# Designing a minibinder for a YbgC/FadM family thioesterase

The target is a YbgC/FadM family acyl-CoA thioesterase from Hyphomicrobiales.

Target sequence: MSVRVYYEDTDLAGIVYHANYLKFMERARTETLRAYGITQTEQAKDDVYLSVVAMDIAFKAPARIDDLLTVEAVPVSTTGVRGTIAQRVLLGERELCTAMVTVVCMNAKGRPVRMPQVVRDLFASTEG

Starting binder sequence: SSEEELDDLAYRIAERYFEENPENPDLELSEEELERLRRFVIENAPGYSEEDIEDFYELAVITLKLYRAARRAAQ

This is the structural model for those sequences.
Amino acid sequence: MSVRVYYEDTDLAGIVYHANYLKFMERARTETLRAYGITQTEQAKDDVYLSVVAMDIAFKAPARIDDLLTVEAVPVSTTGVRGTIAQRVLLGERELCTAMVTVVCMNAKGRPVRMPQVVRDLFASTEG
Amino acid sequence: SSEEELDDLAYRIAERYFEENPENPDLELSEEELERLRRFVIENAPGYSEEDIEDFYELAVITLKLYRAARRAAQ
Repeated sequence: MSVRVYYEDTDLAGIVYHANYLKFMERARTETLRAYGITQTEQAKDDVYLSVVAMDIAFKAPARIDDLLTVEAVPVSTTGVRGTIAQRVLLGERELCTAMVTVVCMNAKGRPVRMPQVVRDLFASTEG
Repeated sequence: SSEEELDDLAYRIAERYFEENPENPDLELSEEELERLRRFVIENAPGYSEEDIEDFYELAVITLKLYRAARRAAQ
């Protein structure tokens, strides 16, 4: 997924403010689901919401206004309850930011639920 | 449905564990507490398959962490 850095994404120093990498990564996860035929609004009709419960993130190099970033979201594994997604933010081939993201499914009451089969199948499709 | 009933059962098991173990201040569960929680799940879900028990345990771990985080934030 491509993300253009806008002025609103930068801080006073002219580089992307750290929290915005999390937002770019969220968009990439959303588009990965969409490409597999899973939309968050359709899952919400079944009272299922994908939620991040942990993230191990490293900020390696700055991004600046007008940079065109590639944001990756690769499902790595699942237990059927917890899923792990590997994510990178790239400028060309240079890694600017990396993360290992742990996700679970929750209902509208904020209670964790088992992943629906379609979500489990997404993780299986990318296991190498 | 039976799937919703199973998830709801896992939630209630974790809730009961939290109520019986209120004094732990740590958000992270030690290996010893994880083992206690697993035994508690097994004891409170008789007749379920090993696969279901593993799911209940995983759900309970997440639920317990959420409860402790909420209690800590309310302090």

All structures and binding effects described here are computed predictions, not measurements.

Round 1. The starting design, the first template, receives E3R, L6M, L59A and L66K, and the modelled interaction gets much weaker. In the template, Glu3 and Leu6 of binder helix 1 respectively graze and rest against target Arg114. On binder helix 3, Leu59 covers target Val81, Pro112 and Val113, while Leu66 meets target Met106. The variant cannot be placed reliably, so its contacts are unknown. Shrinking one leucine and replacing another with a charge plausibly spoils the nonpolar contact, but no single swap can be blamed.

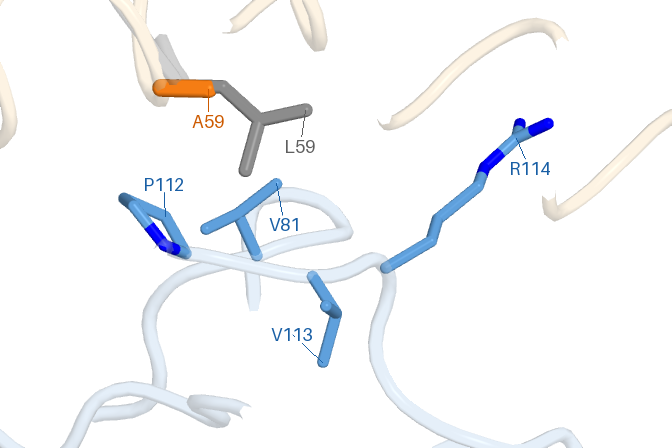
L59A is shown near target Val81, Pro112, Val113 and Arg114, with the old side chain gray, the new one orange and target residues blue. In every panel, a dashed line is a polar contact in that particular model; the discussion ignores those that don't recur across predictions.

Round 2. E20L, on helix 1, is predicted to be harmless but brings no gain. Neither the glutamate nor the leucine keeps a contact with the target, which probably explains why so large a chemical change matters so little. The template stays as it is.

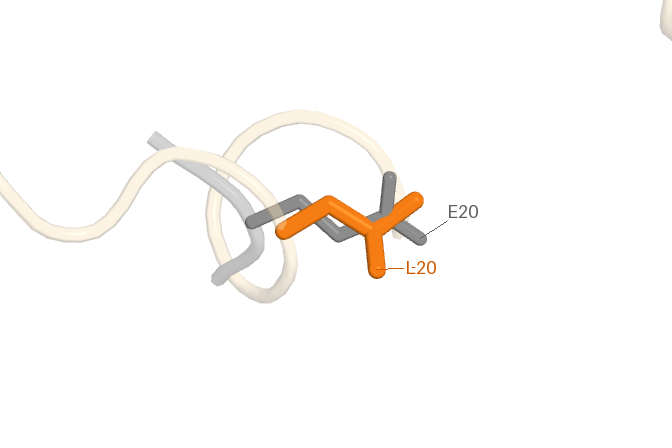
E20L is shown, with no target residue near enough to draw.

Round 3. The combination of L6Q, D7E, D55W and E58Y underperforms in silico and is dropped. In the template, binder Asp7 and Asp55 form salt bridges with target Arg114, and binder Glu58 pairs with target Arg82 while leaning on Val81. Two of these acids become bulky, neutral aromatics, and the variant finds no dependable orientation. Lost charge pairing is a reasonable explanation, though the helix 1 swaps may also contribute.

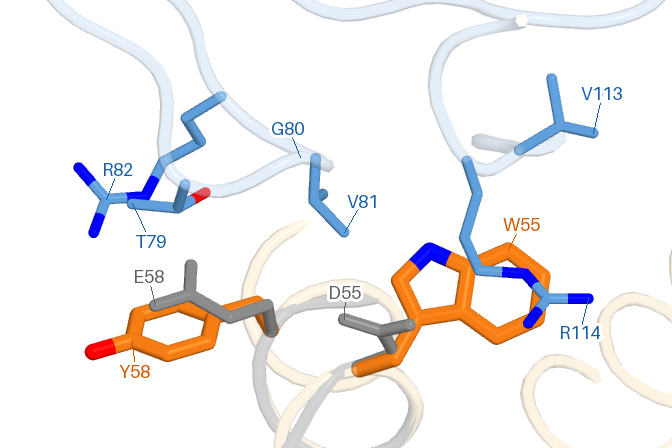
E58Y and D55W are laid onto the template's pose, near target Thr79, Val81, Arg82 and Arg114.

Round 4. Together, L6I, D55M, E58R and L66I are computed to be strongly unfavorable, and none is kept. With no trustworthy model of the new complex, only the old contacts offer a guide. Methionine cannot replace the salt bridge from binder Asp55 to target Arg114, and arginine at binder position 58 may repel target Arg82. The isoleucines look milder, but their effects are not separated out.

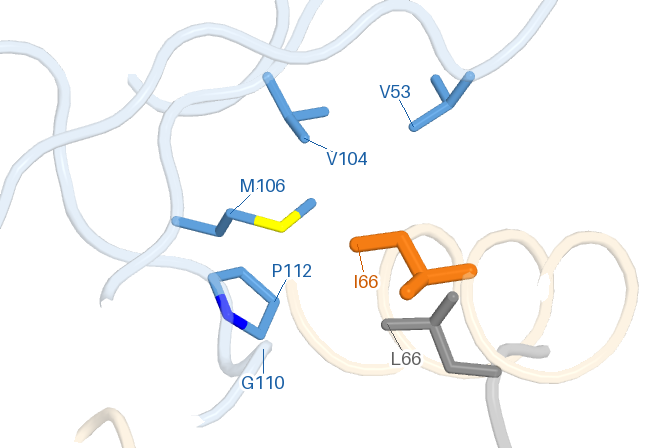
L66I is shown with target Val53, Val104, Met106, Gly110 and Pro112.

Round 5. With D55T alone, the modelled interaction gets weaker, so the aspartate stays. Binder Asp55 both lies against target Arg114 and pairs with its charge. Threonine is similar in size but neutral and branched near the backbone, and the variant's position on the target becomes uncertain. This single swap suggests that the negative charge matters here.

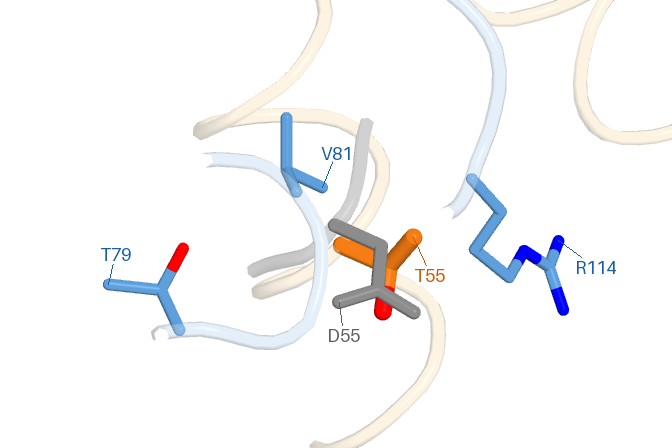
D55T appears beside target Thr79, Val81 and Arg114.

Round 6. The pair D8G and L66W is predicted to be harmful and is discarded. Glycine removes the acid that binder Asp8 offers to target Arg111, and it also tends to loosen helices. Tryptophan may be too bulky for the place where binder Leu66 meets target Met106. Either could account for the result, and no reliable complex is available to decide.

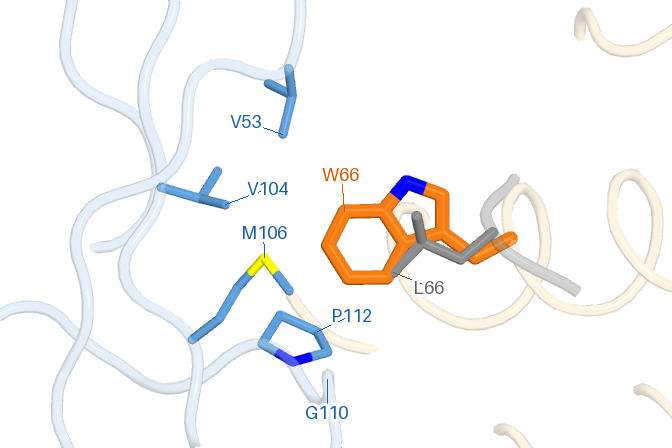
L66W is drawn with target Val53, Val104, Met106, Gly110 and Pro112.

Round 7. A variant carrying L6F, D7E, T63R and L66Y underperforms the template in silico and does not replace it. All four side chains grow, including that of binder Thr63, which originally just brushes target Pro112. Crowding or the added positive charge near an arginine-rich surface could be responsible, but the binder's placement is too uncertain to tell.

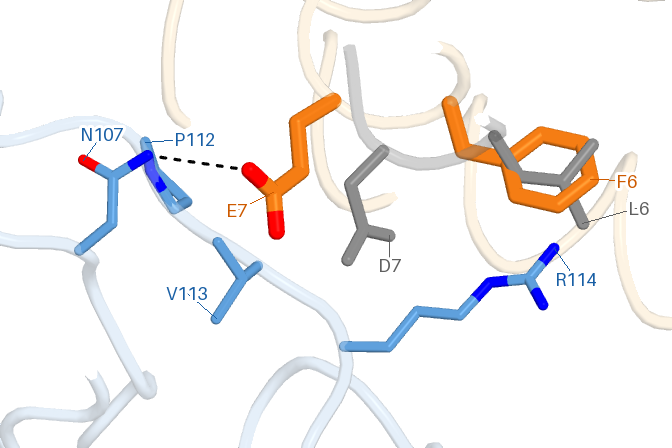
D7E and L6F are shown with target Asn107, Pro112, Val113 and Arg114.

Round 8. E3D leaves the modelled interaction about the same. Binder Glu3 only skims target Arg114, whereas the shorter aspartate forms a salt bridge with it. That arginine already pairs with binder Asp7, Asp52 and Asp55, so another acidic partner may have little to add. The template keeps Glu3.

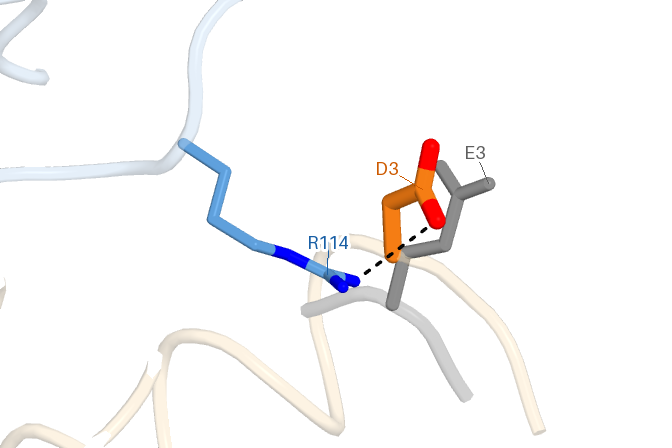
E3D is shown next to target Arg114.

Round 9. D7N is computed to be favorable. Binder Asn7 still rests on target Val113, but trades the salt bridge with target Arg114 for a hydrogen bond to that residue's backbone. Binder Leu6 also loses its packing against the arginine. An amide can both donate and accept hydrogen bonds and is less costly to remove from water than a carboxylate, so it probably suits this spot beside the main chain better. The variant becomes the template.

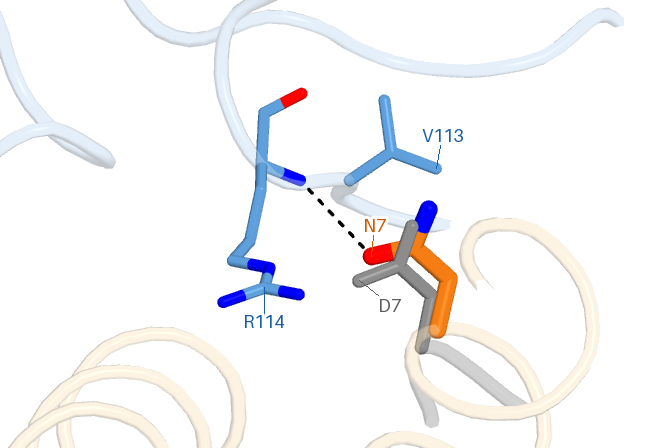
D7N is shown with target Val113 and Arg114.

Round 10. Adding E50A and F56M makes the modelled interaction stronger, and both are carried forward. Neither helix 3 position holds a contact with the target before or after, although binder Leu6 settles back against target Arg114. A small adjustment between the binder's helices is possible, but direct contacts do not explain the gain or assign it to either swap.

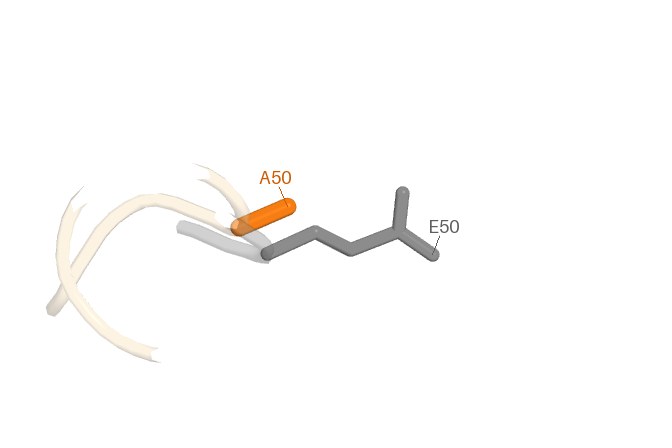
E50A is shown, with no target residue within drawing distance.

Round 11. N7Y is predicted to be very harmful. The tyrosine lies against target Val113 and Arg114, but the backbone hydrogen bond disappears, as does the packing of binder Leu6 on Arg114. Since round 9 improves despite the same Leu6 loss, the missing hydrogen bond or the ring's bulk is the likelier cause. Asn7 is retained.

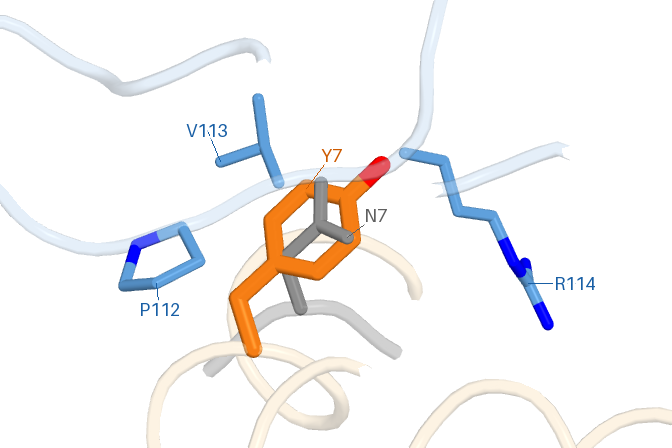
N7Y appears with target Pro112, Val113 and Arg114.

Round 12. E15A is computed to be neutral and is not adopted. This helix 1 position has no lasting contact with the target as either glutamate or alanine, so its charge appears to contribute little to recognition.

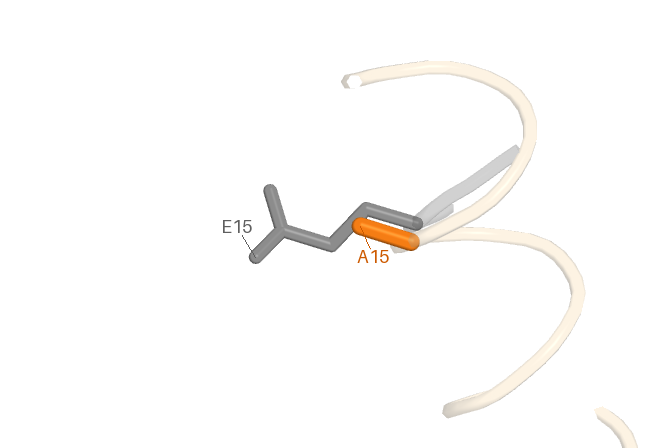
E15A is shown without target residues, as none lies close enough.

Round 13. When N7G and L66M are combined, the modelled interaction gets much weaker, and the template stands. Binder Gly7 gives up both the contact with target Val113 and the hydrogen bond to the Arg114 backbone. Binder Leu66, which in this template only grazes target Met106, Gly110 and Pro112, becomes a methionine seated on Pro112. The lost contacts point toward glycine as the problem, though this round does not isolate it.

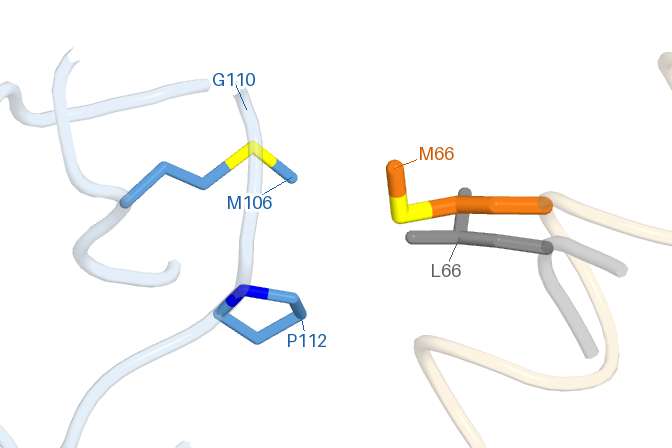
L66M is shown with target Met106, Gly110 and Pro112.

Round 14. D52E underperforms by a wide margin in silico and is set aside. The salt bridge from binder Asp52 to target Arg114 dwindles to a glancing touch, and binder Asn7 loses its backbone hydrogen bond. Binder Tyr11 gains packing and a backbone hydrogen bond with target Pro112, evidently without compensating. The charge is unchanged, so one extra methylene seems enough to disturb the arrangement around the arginine.

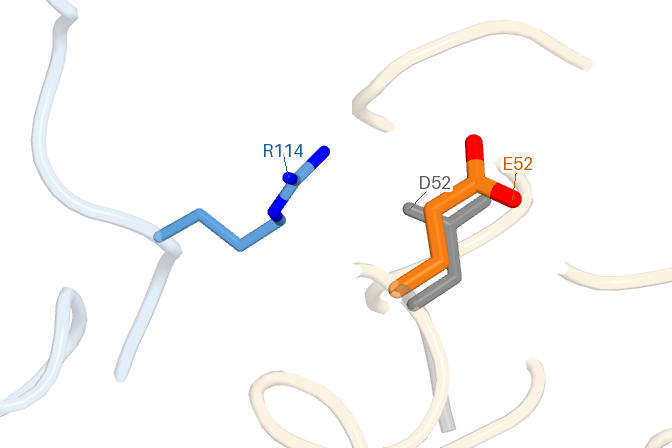
D52E is drawn beside target Arg114.

Round 15. S2Y with R16E is computed to be unfavorable, and neither is kept. Binder position 2 goes from no stable contact to a faint one with target Arg114, while position 16 stays out of contact. Elsewhere, binder Tyr11 makes the same new contacts with target Pro112 as in round 14, and binder Asp55 gains a salt bridge to target Arg120. These added contacts do not explain the decline.

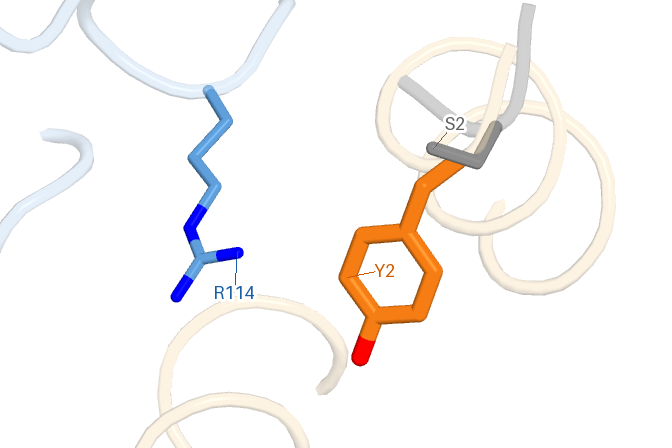
S2Y is shown near target Arg114.

Round 16. The set K65E, L66M, Y67L and R71E outperforms the template in silico and replaces it. Binder Lys65 has no steady partner, but Glu65 forms a salt bridge with target Arg82, which binder Glu58 relinquishes. Binder Met66 fits against target Met106 and Pro112, where leucine makes only light contact. Positions 67 and 71 remain off the interface. The new charge pair and the flexible nonpolar side chain are plausible contributors, but the gain belongs to the four swaps together.

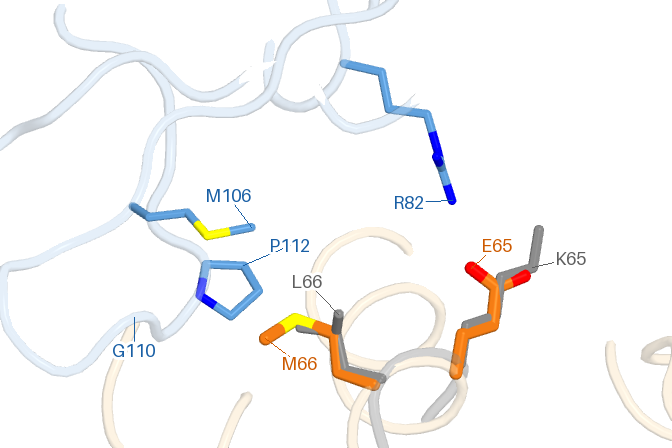
L66M and K65E are shown with target Arg82, Met106, Gly110 and Pro112.

The best design overall comes from round 16 and carries D7N, E50A, F56M, K65E, L66M, Y67L and R71E. It far outperforms the starting design in silico, and its interface is predicted with confidence.

Final binder sequence: SSEEELNDLAYRIAERYFEENPENPDLELSEEELERLRRFVIENAPGYSAEDIEDMYELAVITLEMLRAAERAAQ

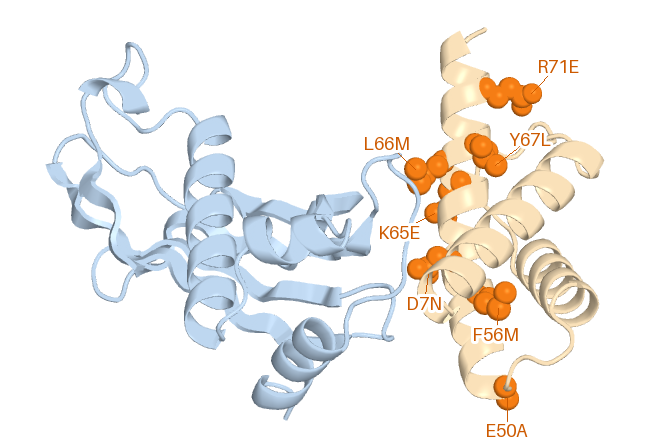
The whole final complex is shown with the target pale blue, the binder pale orange and the side chains that differ from the start as orange spheres.

The predictions favor a binder that covers a nonpolar patch, made mostly of target loops, and supplies acids to the arginines beside it. On helix 3, binder Leu59 covers target Val81, Pro112 and Val113, while binder Ile62 meets target Arg82, Val104 and Pro112. Binder Met66 extends this surface to target Met106. Among the polar residues, binder Glu65 pairs with target Arg82, and binder Glu58 hydrogen-bonds to target Thr79.

Around target Arg114, the models prefer aspartates at binder positions 52 and 55 and an asparagine at position 7 to reach the backbone. These preferences have the clearest support, because single swaps test them. Binder Glu3 and Leu6 also engage this arginine, and binder Tyr11 rests on target Arg111.

The predictions argue against lengthening binder Asp52, neutralizing Asp55 or replacing Asn7 with a large ring. Less directly, since the evidence comes from combined swaps, they disfavor glycine at position 7, a positive charge at 58, a small side chain at 59, and lysine or aromatics at 66. What they favor is a nonpolar helix face bordered by acids of fitting length, with a small amide against the target's backbone.